Student: The target is a PilT protein domain protein from Actinomycetota, with this sequence: MRLLLDTHVVLWQLSGQRQLGDGARAAIAAAEELAFSVVSYAEIGVKAGVGKLTVPDDLDTHVANAGIRMLGLSAAHGLAVAKLPLHHRDPFDRLLIAQAREEGYTLLSADRRVRAYDVPVLDPLT

The starting design is a 71-residue minibinder: SDEEFVIIFVLFYIYVTLYADEIGDDELYKKYMKLLKRIAEKYEKNGSYDENDPDFVEIYNAYLEAVKALQ

Structure prediction before any mutation:
């Protein structure tokens, strides 16, 4: 299983603010690939700029040490987001969904609204 | 280049849609989505983008306003 970690999953790994569920921990351990998107870095930067979250000091070090691949953003991903149905309006989530569909990832996300899309989703809290 | 377009397009997309959604303006959100879709379709067809295209100018000005408003 190739997992694309949503922004909050990685932030929880760093902060320890929420524990990942046993199913999610098992899926991460067995994963063929773990990925974290530049879209999530953009989300962190935008939300930190408006005071909605704090940028973790060791984010890059954690991603590298956890064996998480950095997923870049391609023209195909950008064009795909324009074609998604409007079930959910969060642009960061919609970009992650587009990337997961284009690249064949399972998205690890707690947000119920992403489940409306035709993309495999695992719950990080169970 | 494709990389240049993707960076620009995604920034426009993120900021204008975040702003429209944050202020609860559903009609503005739909307007920006249509505009972004047209820009994407033109790029897909032509392999390039034109900074003087009225659609591009409109979304760029919307982006600038959204950045200021979200700070």

How does it sit on the target?

Tutor: All the structures and binding effects we discuss are computed, not measured. Binder helix 1 lies along a largely nonpolar surface. Its Asp2, Phe5, Val6 and Phe9 cover the target's Leu73, Ser74, Ala75, Gly78 and Leu79. Further along, its Val10, Tyr13, Ile14 and Leu18 gather around target Pro91, Phe92 and Leu95, while its Tyr15 meets target Val46 and its Asp21 meets target Arg89.

From binder helix 2, Asp26 forms a salt bridge with target Arg89, Tyr29 and Met33 rest against target Leu86, and Glu44 lies on target Leu79. This design is our baseline, and mutations are kept only when a mutant improves on the baseline and replaces it.

Student: What does V6L+E22A+A40G do?

Tutor: It is expected to reduce affinity. In the baseline, binder Val6 fits against target Leu73, Ser74 and Ala75, while binder Glu22 and Ala40 just graze target Lys52 and Leu79, respectively. The mutant cannot be placed reliably on the target. Leucine may crowd the valine's site, and glycine may loosen helix 2, but their effects cannot be separated.

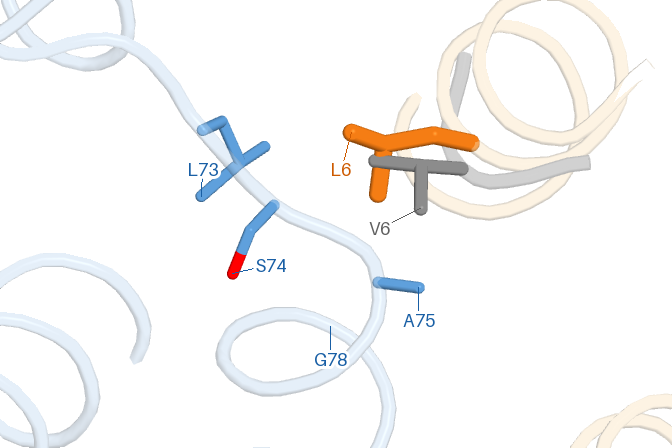
V6L is shown beside target Leu73, Ser74, Ala75 and Gly78, with the old side chain gray, the new one orange and target residues blue. Only one of the repeated predictions is pictured each time, with dashes for its possible hydrogen bonds; the description keeps to bonds found in a majority of the models.

Student: And D26E?

Tutor: By the model, this mutant is less likely to bind. Binder Glu26 makes a salt bridge to target Arg89 just as aspartate does, so the contacts don't explain the decline. Perhaps the longer, more flexible side chain costs more to hold in place.

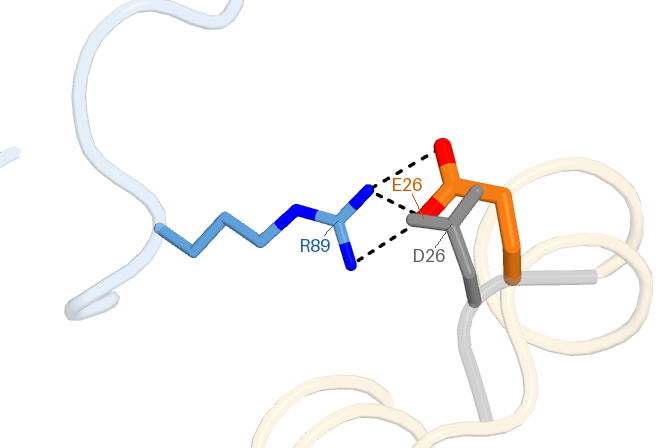
D26E is shown with target Arg89.

Student: What about D26S, at the same position?

Tutor: That is also expected to reduce affinity. Binder Ser26, short and uncharged, only brushes target Arg89, and the salt bridge is gone. Elsewhere, binder Asp2 loses its contact with target Ala75. Taken with the glutamate result, this suggests that both the charge and the length of aspartate suit the site.

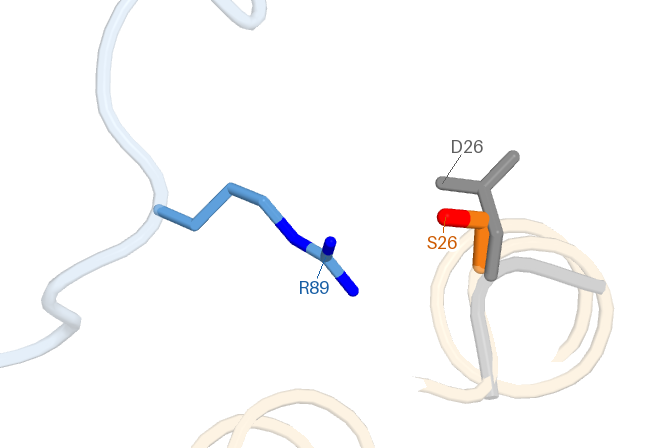
D26S is shown next to target Arg89.

Student: How does F9L+D21Q+E44Q fare?

Tutor: It is far less likely to bind, by the model. In the baseline, binder Phe9 lies over target Gly78, binder Asp21 against target Arg89, and binder Glu44 against target Leu79. No dependable bound arrangement emerges for the mutant. Since glycine has no side chain, it leaves a flat patch that a ring may cover better than leucine does. Removing negative charge near the arginine could also contribute.

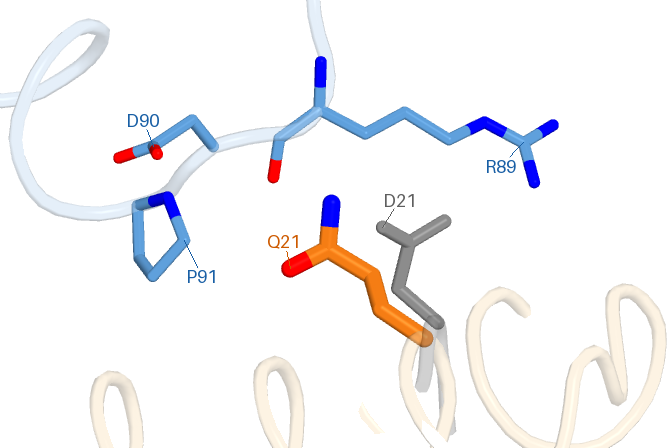
D21Q appears with target Arg89, Asp90 and Pro91.

Student: What happens with Y29S?

Tutor: The mutation is expected to reduce affinity. Binder Tyr29 extends from helix 2 to lie against target Leu86 and Arg89, and with serine there the binder's position becomes uncertain. An aromatic ring offers a broad face to both leucine and the long arginine side chain, which serine is probably too small to replace.

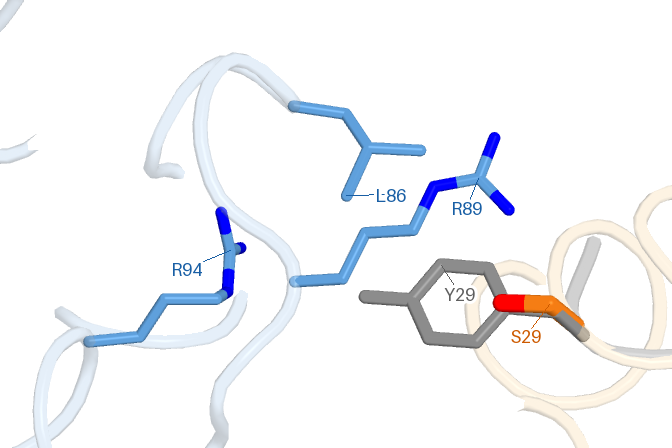
Y29S is shown among target Leu86, Arg89 and Arg94.

Student: And T17F?

Tutor: The model makes this mutant much less likely to bind. Binder Thr17, on helix 1, touches target Pro91 only lightly, and the phenylalanine version has no trustworthy placement. A light contact need not mean spare room: a bulky ring here may hold the neighbouring binder residues away from the target.

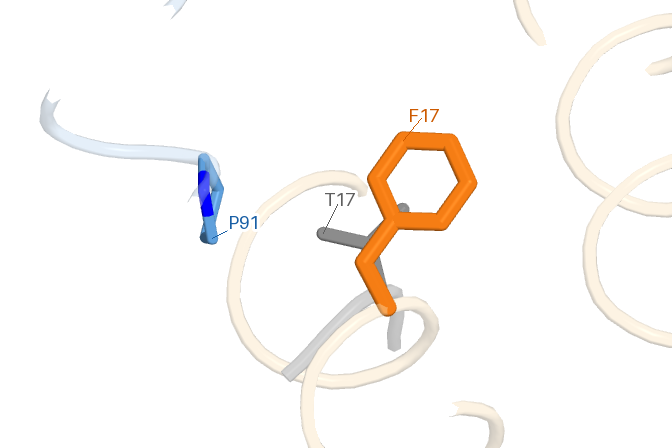
T17F is shown beside target Pro91.

Student: What does I7T do?

Tutor: It is expected to enhance affinity, so Thr7 joins the baseline. Neither isoleucine nor threonine at this helix 1 position keeps a consistent contact with the target, so the interface offers no explanation. A smaller, more polar residue might influence how the binder's own helices settle, but that is conjecture.

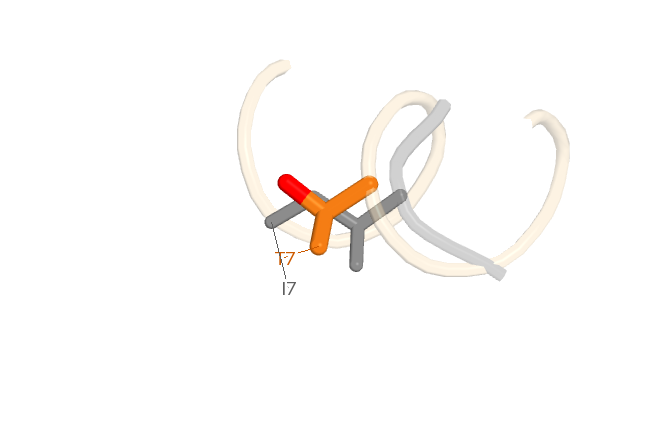
I7T is shown with no target residue near enough to draw.

Student: On that baseline, what about I14Q+Y29F+E41R?

Tutor: Together they are expected to reduce affinity sharply, and the mutant has no well-defined bound position. Binder Ile14 normally nestles against target Phe92 and Leu95, an oily patch that would poorly satisfy glutamine's amide. That is a plausible cause, though it is not isolated. The binder also loses the Tyr29 hydroxyl near target Leu86 and Arg89, and reverses the charge of its Glu41, which has no lasting target contact.

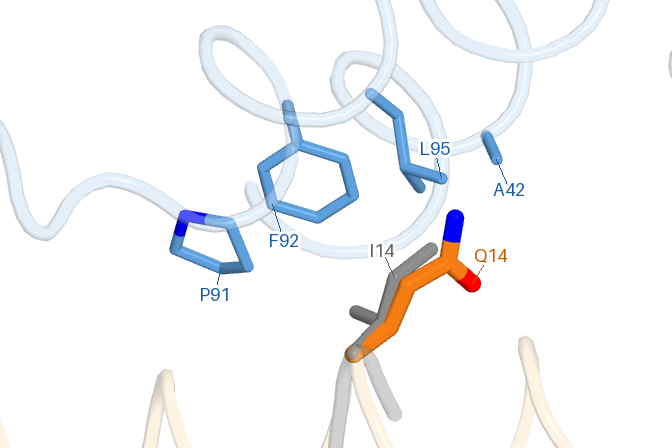
I14Q appears with target Ala42, Pro91, Phe92 and Leu95.

Student: How about L18V+Y29L+L70A?

Tutor: Binding becomes far less likely, by the model. In the baseline, binder Leu18 sits on target Pro91 and Phe92, binder Tyr29 sits on target Leu86 and Arg89, and Leu70 of binder helix 3 skims target Val50. The mutant's contacts cannot be assigned with confidence. Each replacement is nonpolar but smaller, so the combination may leave gaps across the interface.

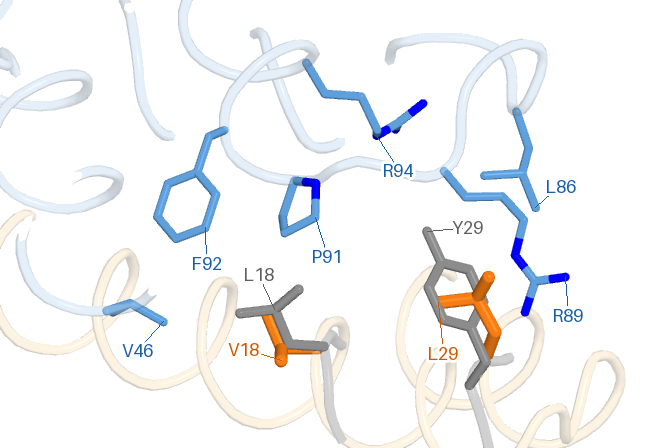
L18V+Y29L is shown with target residues including Leu86, Arg89, Pro91 and Phe92.

Student: What comes of V6R+F9H+E44R?

Tutor: This set is expected to reduce affinity greatly. Binder Val6 and Phe9 ordinarily cover target Leu73 through Ala75 and Gly78, with binder Glu44 on target Leu79, but no convincing complex is predicted after the change. A long, charged arginine and a polar histidine seem ill suited to that close packing, and the charge reversal at binder position 44 may add to the cost.

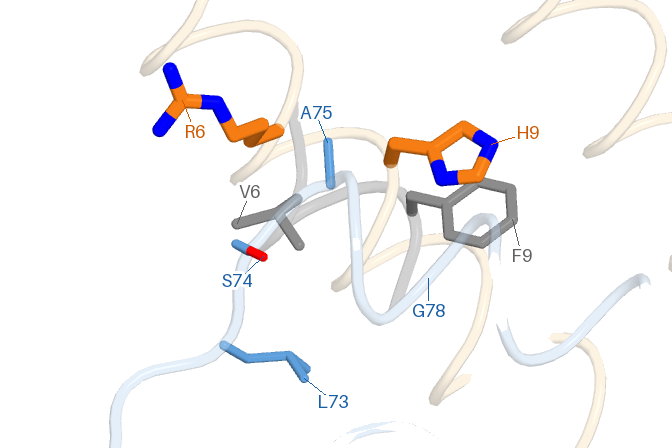
V6R+F9H is shown beside target Leu73, Ser74, Ala75 and Gly78.

Student: And L18F+Y43M+L70I?

Tutor: The mutant is less likely to bind, according to the model. Binder Phe18 keeps leucine's contacts with target Pro91 and Phe92 and also reaches target Val46, Lys47 and Val50. Binder Met43 meets target Leu79, where tyrosine has no stable contact, and binder Ile70 presses on target Val50, which leucine only skims. These gains don't account for the outcome, and they show that touching more of the target need not mean fitting it better.

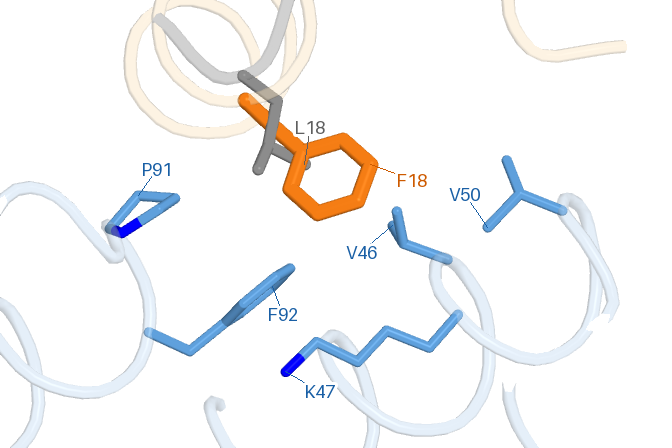
L18F appears among target Val46, Lys47, Val50, Pro91 and Phe92.

Student: What about I14A+L18F+D26Q?

Tutor: It is expected to reduce affinity by a wide margin, and where the mutant would sit is unclear. Alanine removes most of the binder Ile14 side chain that meets target Phe92 and Leu95. Glutamine lacks the charge that pairs binder Asp26 with target Arg89, and phenylalanine adds bulk where binder Leu18 meets target Pro91 and Phe92. Any of these could contribute.

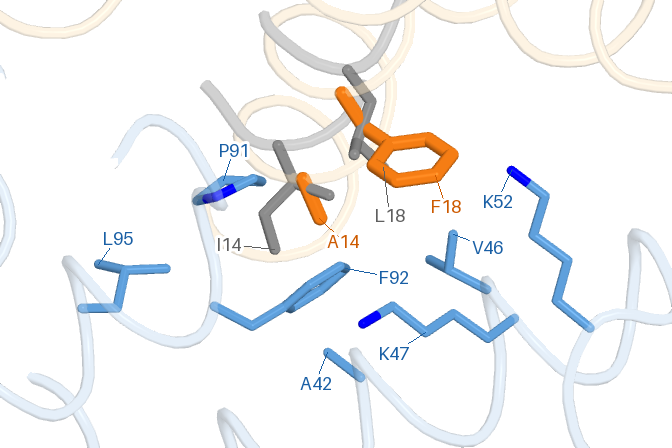
I14A+L18F is shown with target residues including Val46, Pro91, Phe92 and Leu95.

Student: What does A40E do alone?

Tutor: By the model, it makes binding much less likely. Binder Ala40, on helix 2, lies just within reach of target Leu79, and the glutamate mutant finds no reliable seat. Glutamate probably brings too much bulk and an unpaired charge into a narrow space beside that leucine.

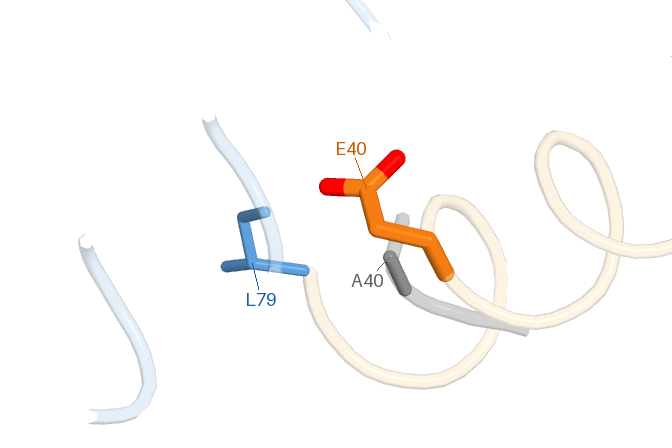
A40E is shown next to target Leu79.

Student: How does V6L+F9M+Y13E turn out?

Tutor: The combination is expected to reduce affinity severely, leaving no credible bound structure. Binder Tyr13 lies against target Val81, Pro91 and Leu95 and hydrogen-bonds to target Arg94, so glutamate would put a charge in mostly nonpolar surroundings. Changing binder Val6 and Phe9 may also disturb the fit around target Ala75 and Gly78, so the blame cannot go to one mutation.

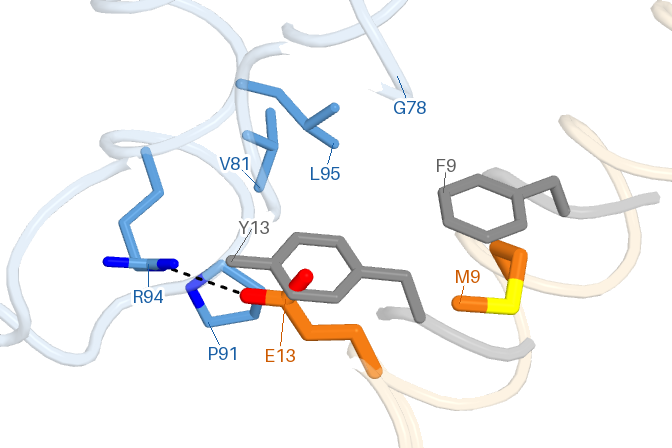
F9M+Y13E appears with target Gly78, Val81, Pro91, Arg94 and Leu95.

Student: And Y13D by itself?

Tutor: That mutant is also far less likely to bind, by the model, and it cannot be positioned with confidence. One might imagine binder Asp13 pairing with target Arg94, but it gives up the ring that covers target Val81, Pro91 and Leu95. The likely lesson is that a nearby arginine cannot repay lost packing and the cost of stripping water from a carboxylate.

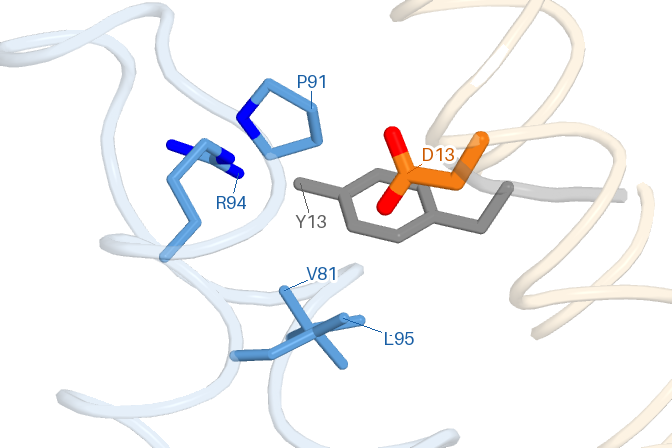
Y13D is shown among target Val81, Pro91, Arg94 and Leu95.

Student: What happens with L18S?

Tutor: Serine here is expected to reduce affinity substantially. Binder Leu18 covers target Pro91 and Phe92, whereas Ser18 merely grazes the proline and no longer meets the phenylalanine. As this is the only mutation, it points to nonpolar packing at position 18 as an important support.

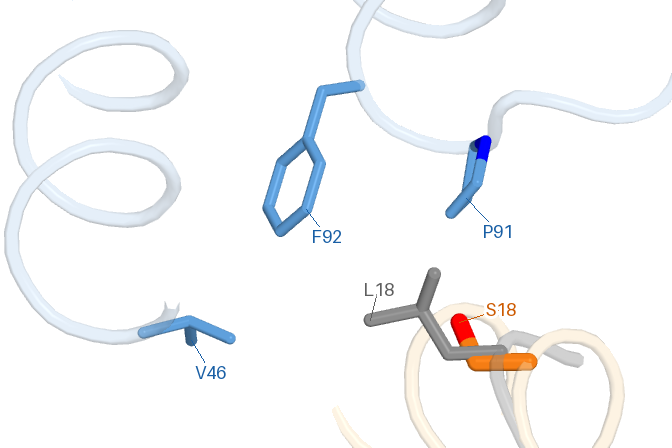
L18S is shown with target Val46, Pro91 and Phe92.

Student: What about F5W?

Tutor: It is expected to enhance affinity greatly, and Trp5 joins Thr7 in the baseline. Although binder Phe5 touches target Leu79 in the starting design, it holds no steady contact in the I7T background. Tryptophan spreads across target Ala75, Gly78 and Leu79, and its broad ring probably suits the shallow surface left by the small alanine and glycine. The predicted gain comes even though binder Asp21 loses its contact with target Arg89.

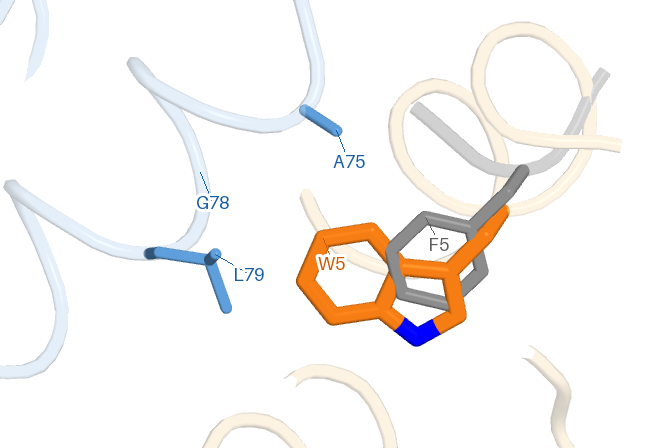
F5W is shown beside target Ala75, Gly78 and Leu79.

Student: And Y13L+T17S+M33Q?

Tutor: This mutant is more likely to bind, by the model, and becomes the baseline. Binder Leu13 keeps tyrosine's packing against target Val81, Pro91 and Leu95 without the hydrogen bond to target Arg94, which suggests that nonpolar coverage matters more there. Binder Ser17 settles against target Pro91, which threonine only brushes. Binder Gln33 rests on target Leu86, whereas Met33 in the preceding baseline just grazes target Arg94. Binder Phe9 also gains a contact with target Ala82. The mutations arrive together, so none earns the credit alone.

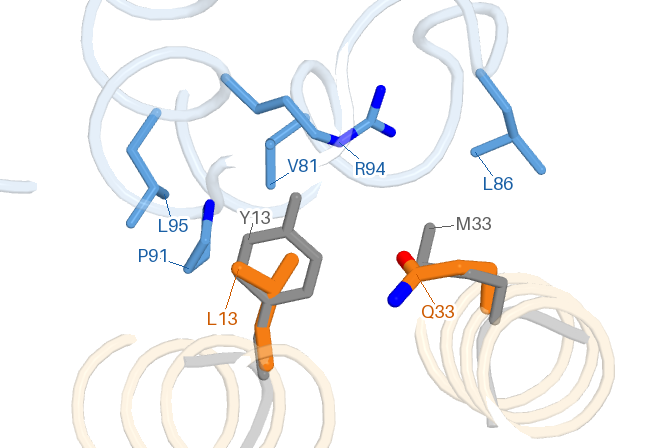
Y13L+M33Q appears with target Val81, Leu86, Pro91, Arg94 and Leu95.

Student: Which design is best overall?

Tutor: The one carrying F5W+I7T+Y13L+T17S+M33Q. By the model, it is far more likely to bind than the starting design, and its interface is predicted with confidence. Its sequence is: SDEEWVTIFVLFLIYVSLYADEIGDDELYKKYQKLLKRIAEKYEKNGSYDENDPDFVEIYNAYLEAVKALQ

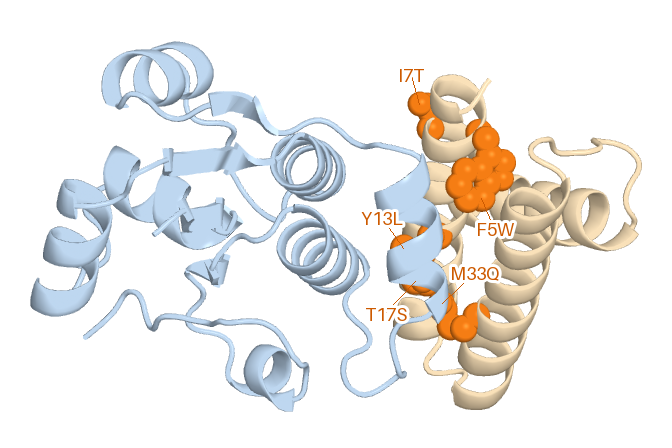
The whole final complex is shown with the target pale blue, the binder pale orange and the side chains that differ from the start as orange spheres.

Student: So what does this target want from a binder?

Tutor: The predictions favor a closely fitted nonpolar face on binder helix 1. At one end, aromatic Trp5 and Phe9 cover the surface around target Gly78, with compact Val6 beside them on target Leu73 through Ala75. Tryptophan is the clearest single gain. Further along, binder Val10, Leu13, Ile14 and Leu18 supply aliphatic side chains for the patch around target Pro91, Phe92 and Leu95, and binder position 17 is best kept small.

On helix 2, the predictions favor Asp26 for the salt bridge to target Arg89, Tyr29 against target Leu86 and Arg89, and a small alanine at position 40. In the best design, binder Gln33 also meets target Leu86, and binder Glu44 lies on target Leu79 while pairing with target Lys83, though neither is tested alone.

The predictions argue against acidic residues at binder positions 13 and 40, a bulky ring at 17, shrinking Leu18 or Tyr29 to serine, and lengthening or neutralizing Asp26. Extra bulk appears to help where the target has a shallow surface to receive it, but added contact alone is no guarantee of higher predicted affinity.